Side-chain changes in a minibinder against a Bacteroides DUF4468 protein

The target is a DUF4468 domain-containing protein from Bacteroides.

Target sequence: MKKLLLLLLVSLSASVYSQDTFLNFKIFNDRIIWQKVYETSFSTQEVIDYFKIFGNISIAEQTESRIIGSSSGNKIDFNKYKGSKIGNTIFDDDLAYKVIIDLKDKKYRVTILDIQFTKGGGIMIDGWGNTGNRSSIIDNKYIKDNKFKNSFSREGSESLDKFFIDKFSVKKLLDIF

Starting minibinder sequence: SAKERNEKAVKDYLKFAKEQGVSEKSALAIAELAQKALEKNGFQDNAKKLAQGMMFYYKLYMKAQAQ

Modelled complex:
């Protein structure tokens, strides 16, 4: 009786905690999202202006406190963003994603979802007209039983984490002067 | 060319910043920051974004100086 109750309590805690987390990635509703809160000395309008000028974001919606958009044409530089990567993986391919930026005074939160990789200009692995290596949303590849597969950490996600951290970091004025 | 348009954008900005009393050293640092921020996404040849970026950081610099 007591051992079964303890096992249930551990299982419930694991289920609540099994929004499994790896670096800034987490699993939410069978989706892999990346999420990070940044502190900044910039006002909310200054953060908006920064991402409009310098970001690679095609904006679909913007309010005073939120940007929603998408990004494509990204490539991870594995020499700059180091991490575990065994062989050739989808992380070598062209990166696209959707992004939501929530803005508060002195903070902004970046949420990245629908993370996908498209092989070499859309050409499939096995050649002419086969779809075996089409654009892949990572949600379908790296989730099992509400947890990250071990391959996620070993195939390039550490480098992707570093890429996102750097890409969405707004440079502070003090870092310049 | 893109190089010529970028050089004109920087020159016009430096003249403007000098007229506003910003030292040459500070004005050049602002221009360099904007250029580096554009290069992050391959916008290094976009003179309109360069002009916008230099004015963005110039305004932040002036706000910090007015504290």
């Amino acid at each position: 009786m007591k051992k079964l109750l303890l096992l249930l309590l551990v299982s419930l805690s694991a289920s609540v905690y099994s929004q499994d987390t790896f670096l800034n990635f987490k699993i939410f509703n069978d989706r892999i999202i990346w999420q990070k809160v940044y502190e900044t000395s910039f006002s909310t309008q200054e953060v908006i202006d920064y991402f409009k000028i310098f970001g690679n974001i095609s904006i679909a919606e913007q309010t005073e406190s939120r940007i929603i958009g998408s990004s494509s044409g990204n490539k991870i530089d594995f020499n700059k963003y180091k991490g575990s990567k065994i062989g050739n993986t989808i992380f070598d391919d062209d990166l696209a994603y959707k992004v939501i930026i929530d803005l508060k005074d002195k903070k902004y939160r970046v949420t990245i979802l629908d993370i996908q990789f498209t092989k070499g200009g859309g050409i499939m692995i096995d050649g002419w007209g086969n779809t075996g290596n089409r654009s892949s949303i990572i949600d379908n590849k790296y989730i099992k039983d509400n947890k990250f597969k071990n391959s996620f950490s070993r195939e390039g996600s550490e480098s992707l984490d570093k890429f996102f951290i750097d890409k969405f970091s707004v440079k502070k004025l003090l870092d310049i002067f | 060319s893109a190089k010529e348009r970028n050089e004109k954008a920087v020159k016009d900005y430096l003249k403007f910043a000098k007229e506003q009393g910003v030292s040459e050293k500070s004005a050049l640092a602002i221009a360099e920051l904007a250029q580096k921020a554009l290069e992050k996404n391959g916008f290094q040849d976009n003179a309109k974004k360069l002009a916008q970026g230099m004015m963005f950081y110039y305004k932040l610099y002036m706000k910090a100086q007015a504290q």

Every structure and binding outcome here comes from computation, not measurement.

Does the binder's Q52L variant gain or lose affinity compared with the starting design, our running best?

Result: It is predicted to lose a great deal. Binder Q52, in helix 3, rests against target I53, and with leucine there is no reliable bound arrangement. Leucine would seem a natural partner for isoleucine, so the contacts do not explain the loss. Glutamine stays.

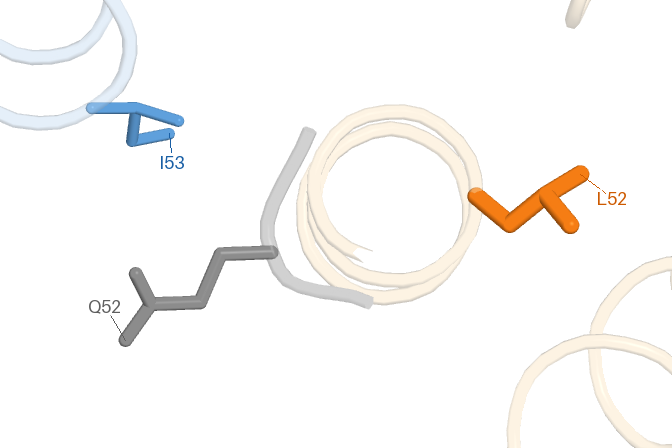
Q52L is overlaid on the earlier design's pose beside target I53, with the old side chain gray, the new one orange and the target blue. Here and below, any dashes link polar atoms that lie close in one sampled model; the text goes by what most predictions agree on, which may be fewer bonds.

May I ask whether F56H reduces how well the binder holds onto the target?

Result: Yes, the predicted hold is greatly reduced. Binder F56, in helix 3, lies against target F42, E46, D49, Y50, I53 and F54. The histidine candidate cannot be placed with confidence, probably because its smaller, more polar ring serves this largely hydrophobic patch poorly. We keep phenylalanine.

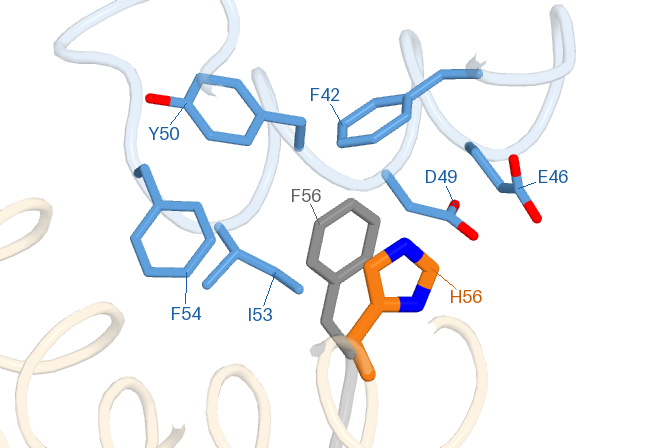
F56H is overlaid on the earlier pose among target F42, E46, D49, Y50, I53 and F54.

How would you characterise the binding outcome of Y57W?

Result: Predicted binding is impaired. Binder Y57, in helix 3, contacts target F54, while tryptophan also reaches target F42, Y50 and I176. Touching more residues need not mean fitting better, and the larger ring may sit awkwardly among them. The change is dropped.

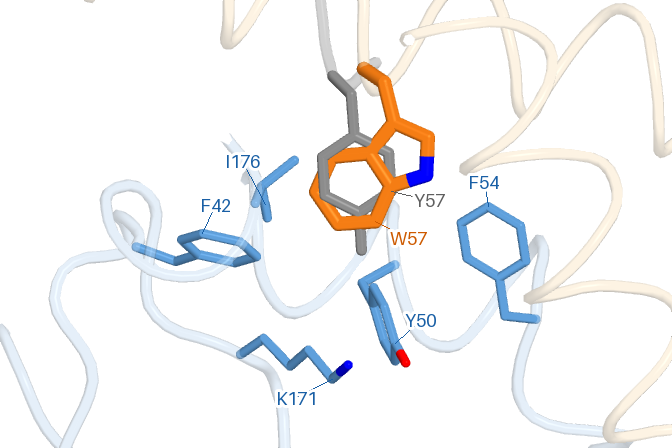
Y57W is shown with target F42, Y50, F54, K171 and I176.

Should we expect G53M to leave binding intact, or change it?

Result: Expect a large change for the worse. Binder G53, in helix 3, only grazes target I53 and F54, and methionine leaves no dependable model of the complex. Glycine's lack of a side chain may be what lets the helix approach so closely. It stays.

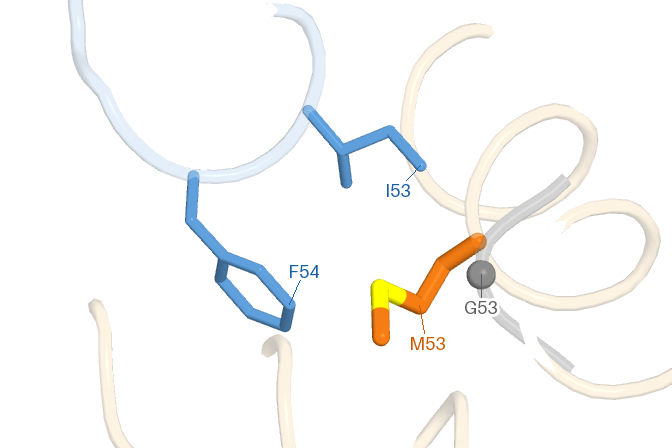
G53M is shown beside target I53 and F54.

Is binding preserved, improved, or reduced following K49A?

Result: Predicted binding is roughly preserved. Binder K49, in helix 3, hydrogen-bonds to the backbone of target I53, a residue that alanine merely brushes. Binder A29 also loses contact with target F177. Neither interaction appears essential, but with no gain the running best stands.

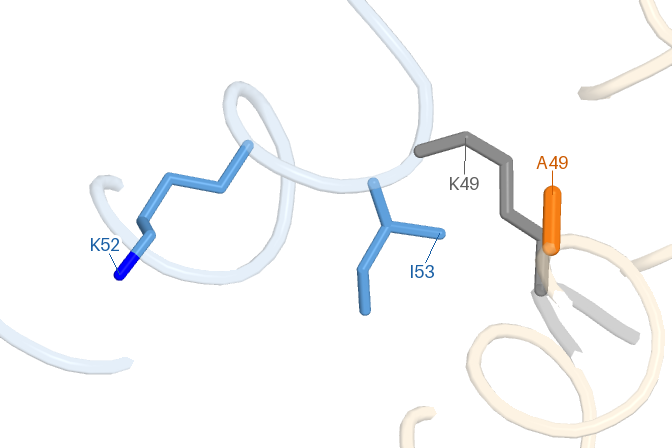
K49A is shown beside target K52 and I53.

Does the F56V candidate gain or lose affinity compared with the running best?

Result: It loses much of its predicted affinity. No convincing bound position emerges. Valine is hydrophobic but short, and probably cannot span the target surface from F42 to I53 as phenylalanine does. Greasiness alone seems insufficient, and we retain F56.

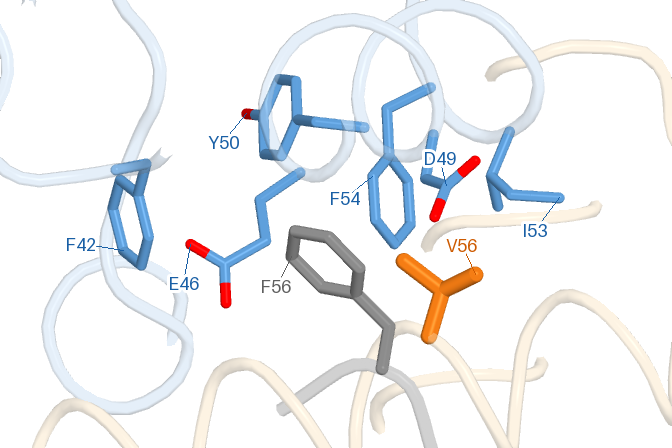
F56V is shown among target F42, E46, D49, Y50, I53 and F54.

Does F56E loosen the binder's hold on the target?

Result: Yes, the modelled hold is far weaker, and the binder's placement becomes uncertain. Glutamate removes the ring and would bring a negative charge near target E46 and D49. Repulsion may contribute, although the shared lesson of histidine, valine and glutamate seems to be that this site needs a large nonpolar ring. F56 remains.

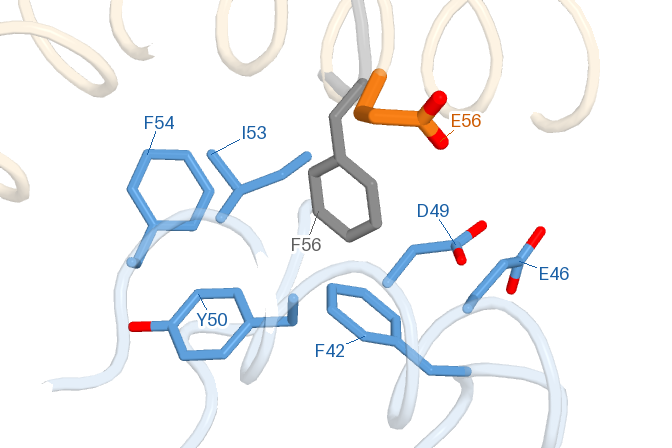
F56E is overlaid on the earlier pose among target F42, E46, D49, Y50, I53 and F54.

What is the binding outcome of A34T?

Result: Predicted binding improves. Binder A34, in helix 2, scarcely reaches target F54, whereas threonine settles against it, plausibly filling a small gap. Elsewhere, binder K40 loses its packing and backbone hydrogen bond with target D166 and approaches the like-charged target K80, while binder Y61 leaves target F177. Despite those shifts, this candidate becomes the running best.

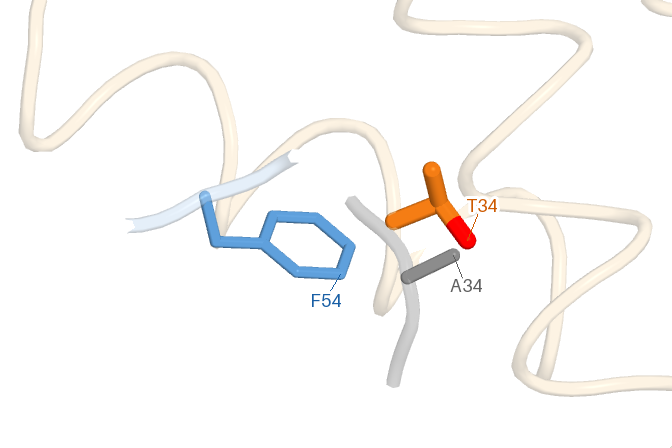
A34T is shown beside target F54.

Should we expect S26D to alter binding, or leave it intact?

Result: Expect a change for the better. Binder S26, in helix 2, has no consistent partner on the target, but aspartate lies against target F177. That contact may help, though a carboxylate is an unusual match for a phenyl ring and the reason remains uncertain. S26D is carried forward with A34T.

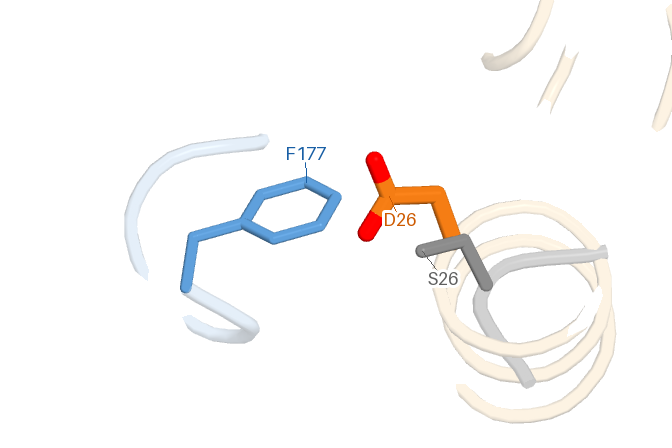
S26D is shown beside target F177.

Following L60W, is binding preserved, improved, or reduced?

Result: It is sharply reduced in the prediction. Binder L60, in helix 3, sits against target F42 and E46. Tryptophan keeps F42 but trades E46 for target L173. Binder N41 gains packing against target K167, yet binder K49 loses its hydrogen bond to the target's K52 backbone, and binder F56 parts from target F54. The bulky ring seems to disturb the surrounding fit, so leucine stays.

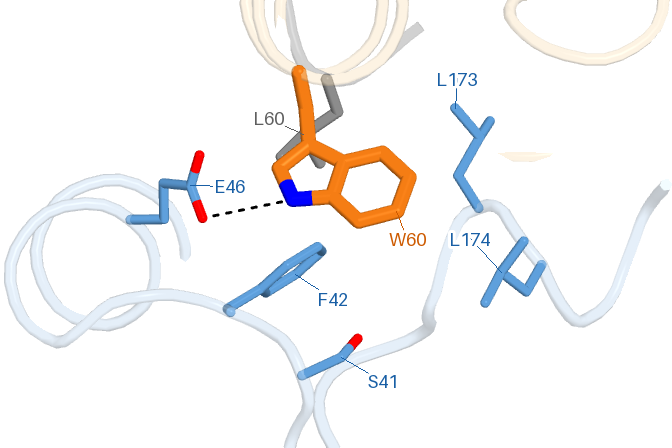
L60W is shown with target S41, F42, E46, L173 and L174.

Compared with the running best, does G53L gain or lose affinity?

Result: It is predicted to lose heavily. Where glycine skims target I53 and F54, leucine yields no trustworthy complex. Together with methionine, this suggests that there is no room for a large side chain, however well its chemistry matches the neighbours. We keep glycine.

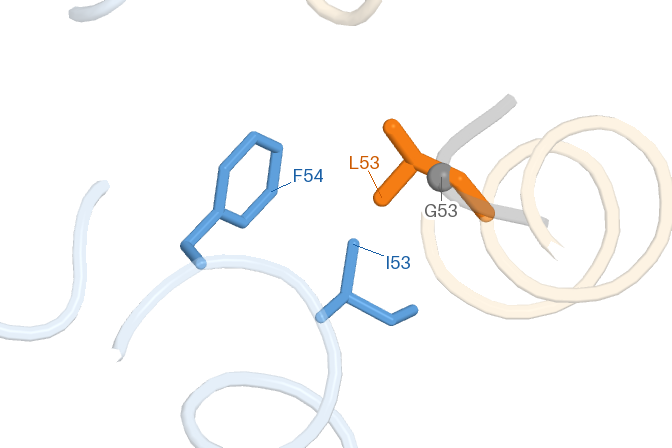
G53L is shown beside target I53 and F54.

May I ask whether K40E weakens the binder's grip?

Result: No, the predicted grip becomes firmer. Binder K40, in helix 2, forms a salt bridge with target D166, but has also been modelled near the positive target K80. Glutamate reverses these relationships, pairing with K80 while lying near the negative D166. The balance of nearby charges apparently favors an acid, and K40E joins the running best.

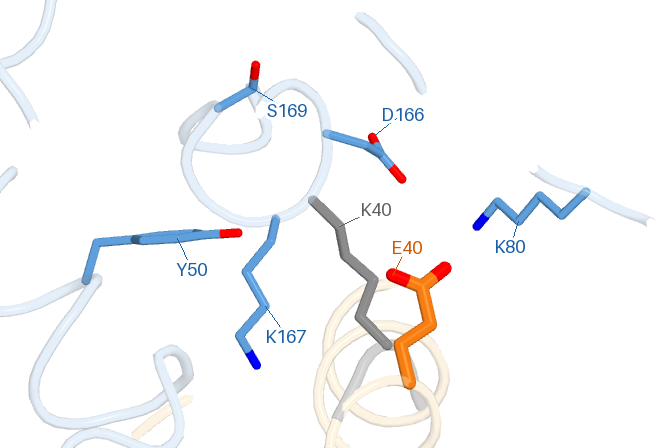
K40E is shown with target Y50, K80, D166, K167 and S169.

How would you characterise binding after L33Y?

Result: Computed binding is essentially unchanged. Leucine and tyrosine at this helix 2 position both rest against target L173 and I176. Binder I30 gains contact with target L173, while binder E40 loses both its salt bridge to target K80 and its proximity to target D166. These shifts may offset one another, and L33 is retained.

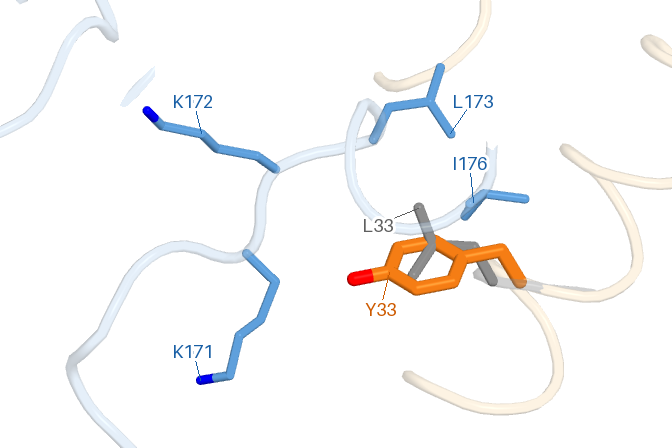
L33Y is shown with target K171, K172, L173 and I176.

Should we expect A37I to leave binding as it is, or change it?

Result: Expect it to change for the better. Binder A37, in helix 2, already meets target F54. Isoleucine keeps that contact and extends to target K171, whose long hydrocarbon stem can offer a packing surface. Binder I30 also gains target L173, while binder N41 loses its packing against target N56. Fuller nonpolar packing probably explains the gain, and A37I is carried forward.

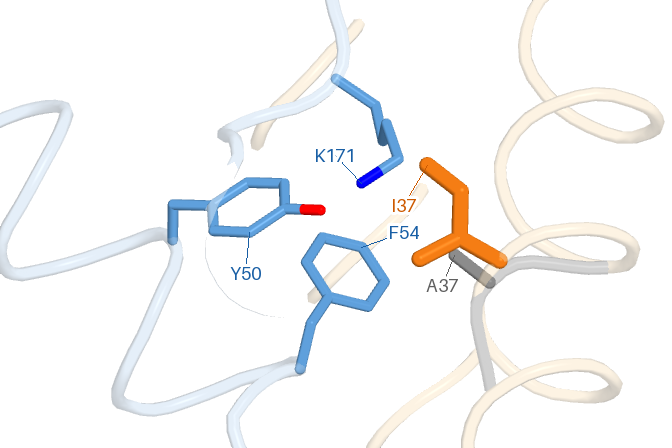
A37I is shown with target Y50, F54 and K171.

Is binding preserved, improved, or reduced with Y57V?

Result: Predicted binding is reduced. In the running best, binder Y57 contacts target F54 and L173 and hydrogen-bonds to the backbone of target K171. Valine cannot make that bond and only skims target F54, L173 and F177. Other contacts rearrange: binder I37 loses target K171, binder F56 trades target F42 for F54, and binder E40 gains a salt bridge to target K172. Since tryptophan also falls short, tyrosine's particular shape and hydroxyl seem to suit this site, and it stays.

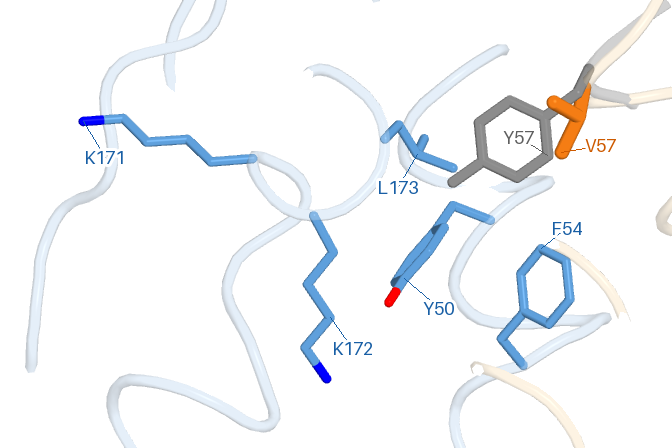
Y57V is shown with target Y50, F54, K171, K172 and L173.

Does the A29L candidate gain or lose affinity against the running best?

Result: Neither; predicted affinity is about the same. Binder A29, in helix 2, just brushes target I176, while leucine leans on both I176 and F177. These residues end the target chain, where extra packing may be worth little. The change is not adopted.

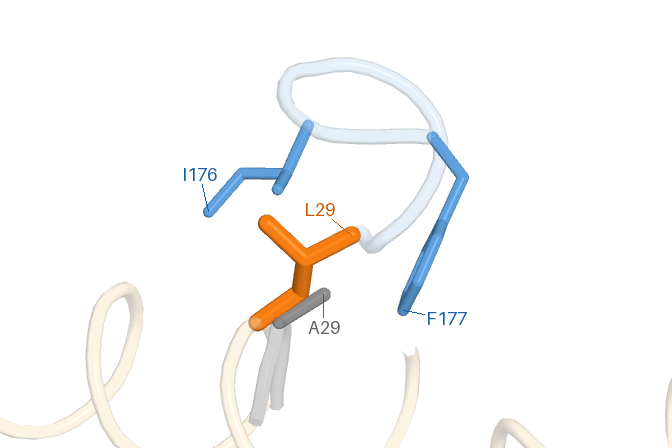
A29L is shown beside target I176 and F177.

Does Q52V reduce how well the binder holds on?

Result: No, the modelled hold is largely unaffected. Valine lies against target I53 as glutamine does, so glutamine's polar tip appears dispensable here. The earlier loss with leucine might reflect its shape or the different design that received it, but the contacts do not settle this. Q52 stays.

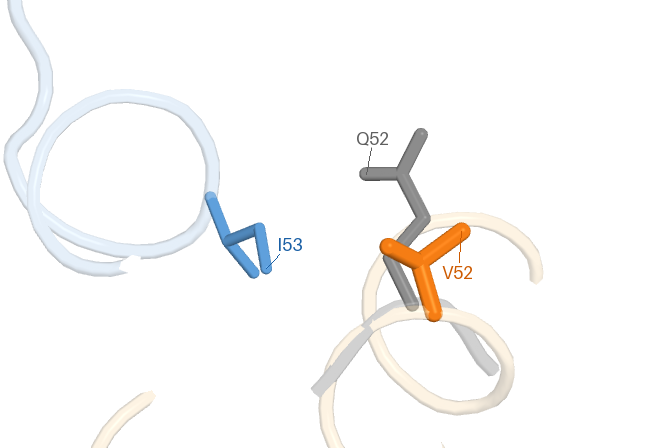
Q52V is shown beside target I53.

How would you describe the binding outcome of I37L?

Result: Predicted binding is about unchanged. Leucine meets target F54 and K171 just as isoleucine does, suggesting that nonpolar bulk matters more here than where the side chain branches. The running best keeps I37.

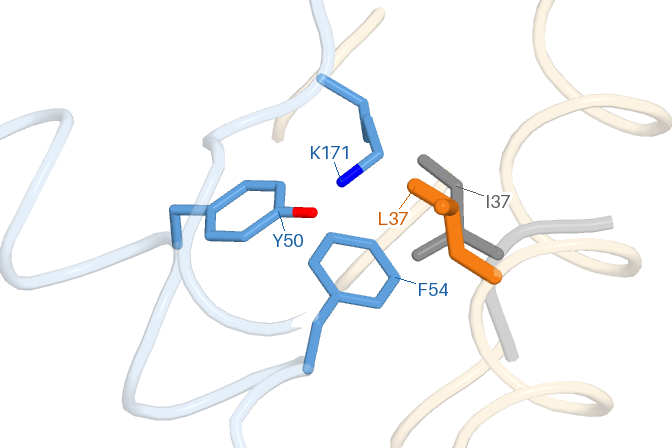
I37L is shown with target Y50, F54 and K171.

The best design overall carries S26D/A34T/A37I/K40E. It is predicted to bind far better than the starting design, with a confidently modelled interface.

Final sequence: SAKERNEKAVKDYLKFAKEQGVSEKDALAIAELTQKILEENGFQDNAKKLAQGMMFYYKLYMKAQAQ

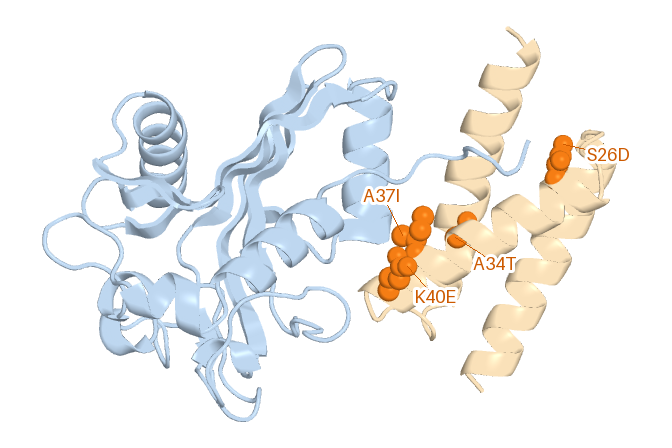
The whole final complex shows the target in pale blue and the binder in pale orange, with the S26D/A34T/A37I/K40E side chains as orange spheres.

What, then, does this target want from a binder? The predictions favor two helices fitted closely over the target's hydrophobic F42, Y50, I53 and F54. On binder helix 3, that means phenylalanine at 56, glycine at 53 for clearance, leucine at 60, and tyrosine at 57 to combine packing with a hydrogen bond to the target backbone.

On binder helix 2, they favor threonine at 34 and isoleucine or leucine at 37, which join L38 around target F54, while binder I30 and L33 cover target L173. Glutamate is preferred to lysine at binder position 40, facing target K80. Aspartate is preferred to serine at 26, although it has no steady target contact in the final model. Binder positions 29, 33 and 49 tolerate the replacements tried without gaining from them.

The predictions argue against bulky side chains at binder position 53, smaller or polar ones at 56, valine at 57, tryptophan at 57 or 60, and leucine at 52, even though valine is tolerated there. They favor modest added bulk where helix 2 meets target F54, with the fit of helix 3 left as it is.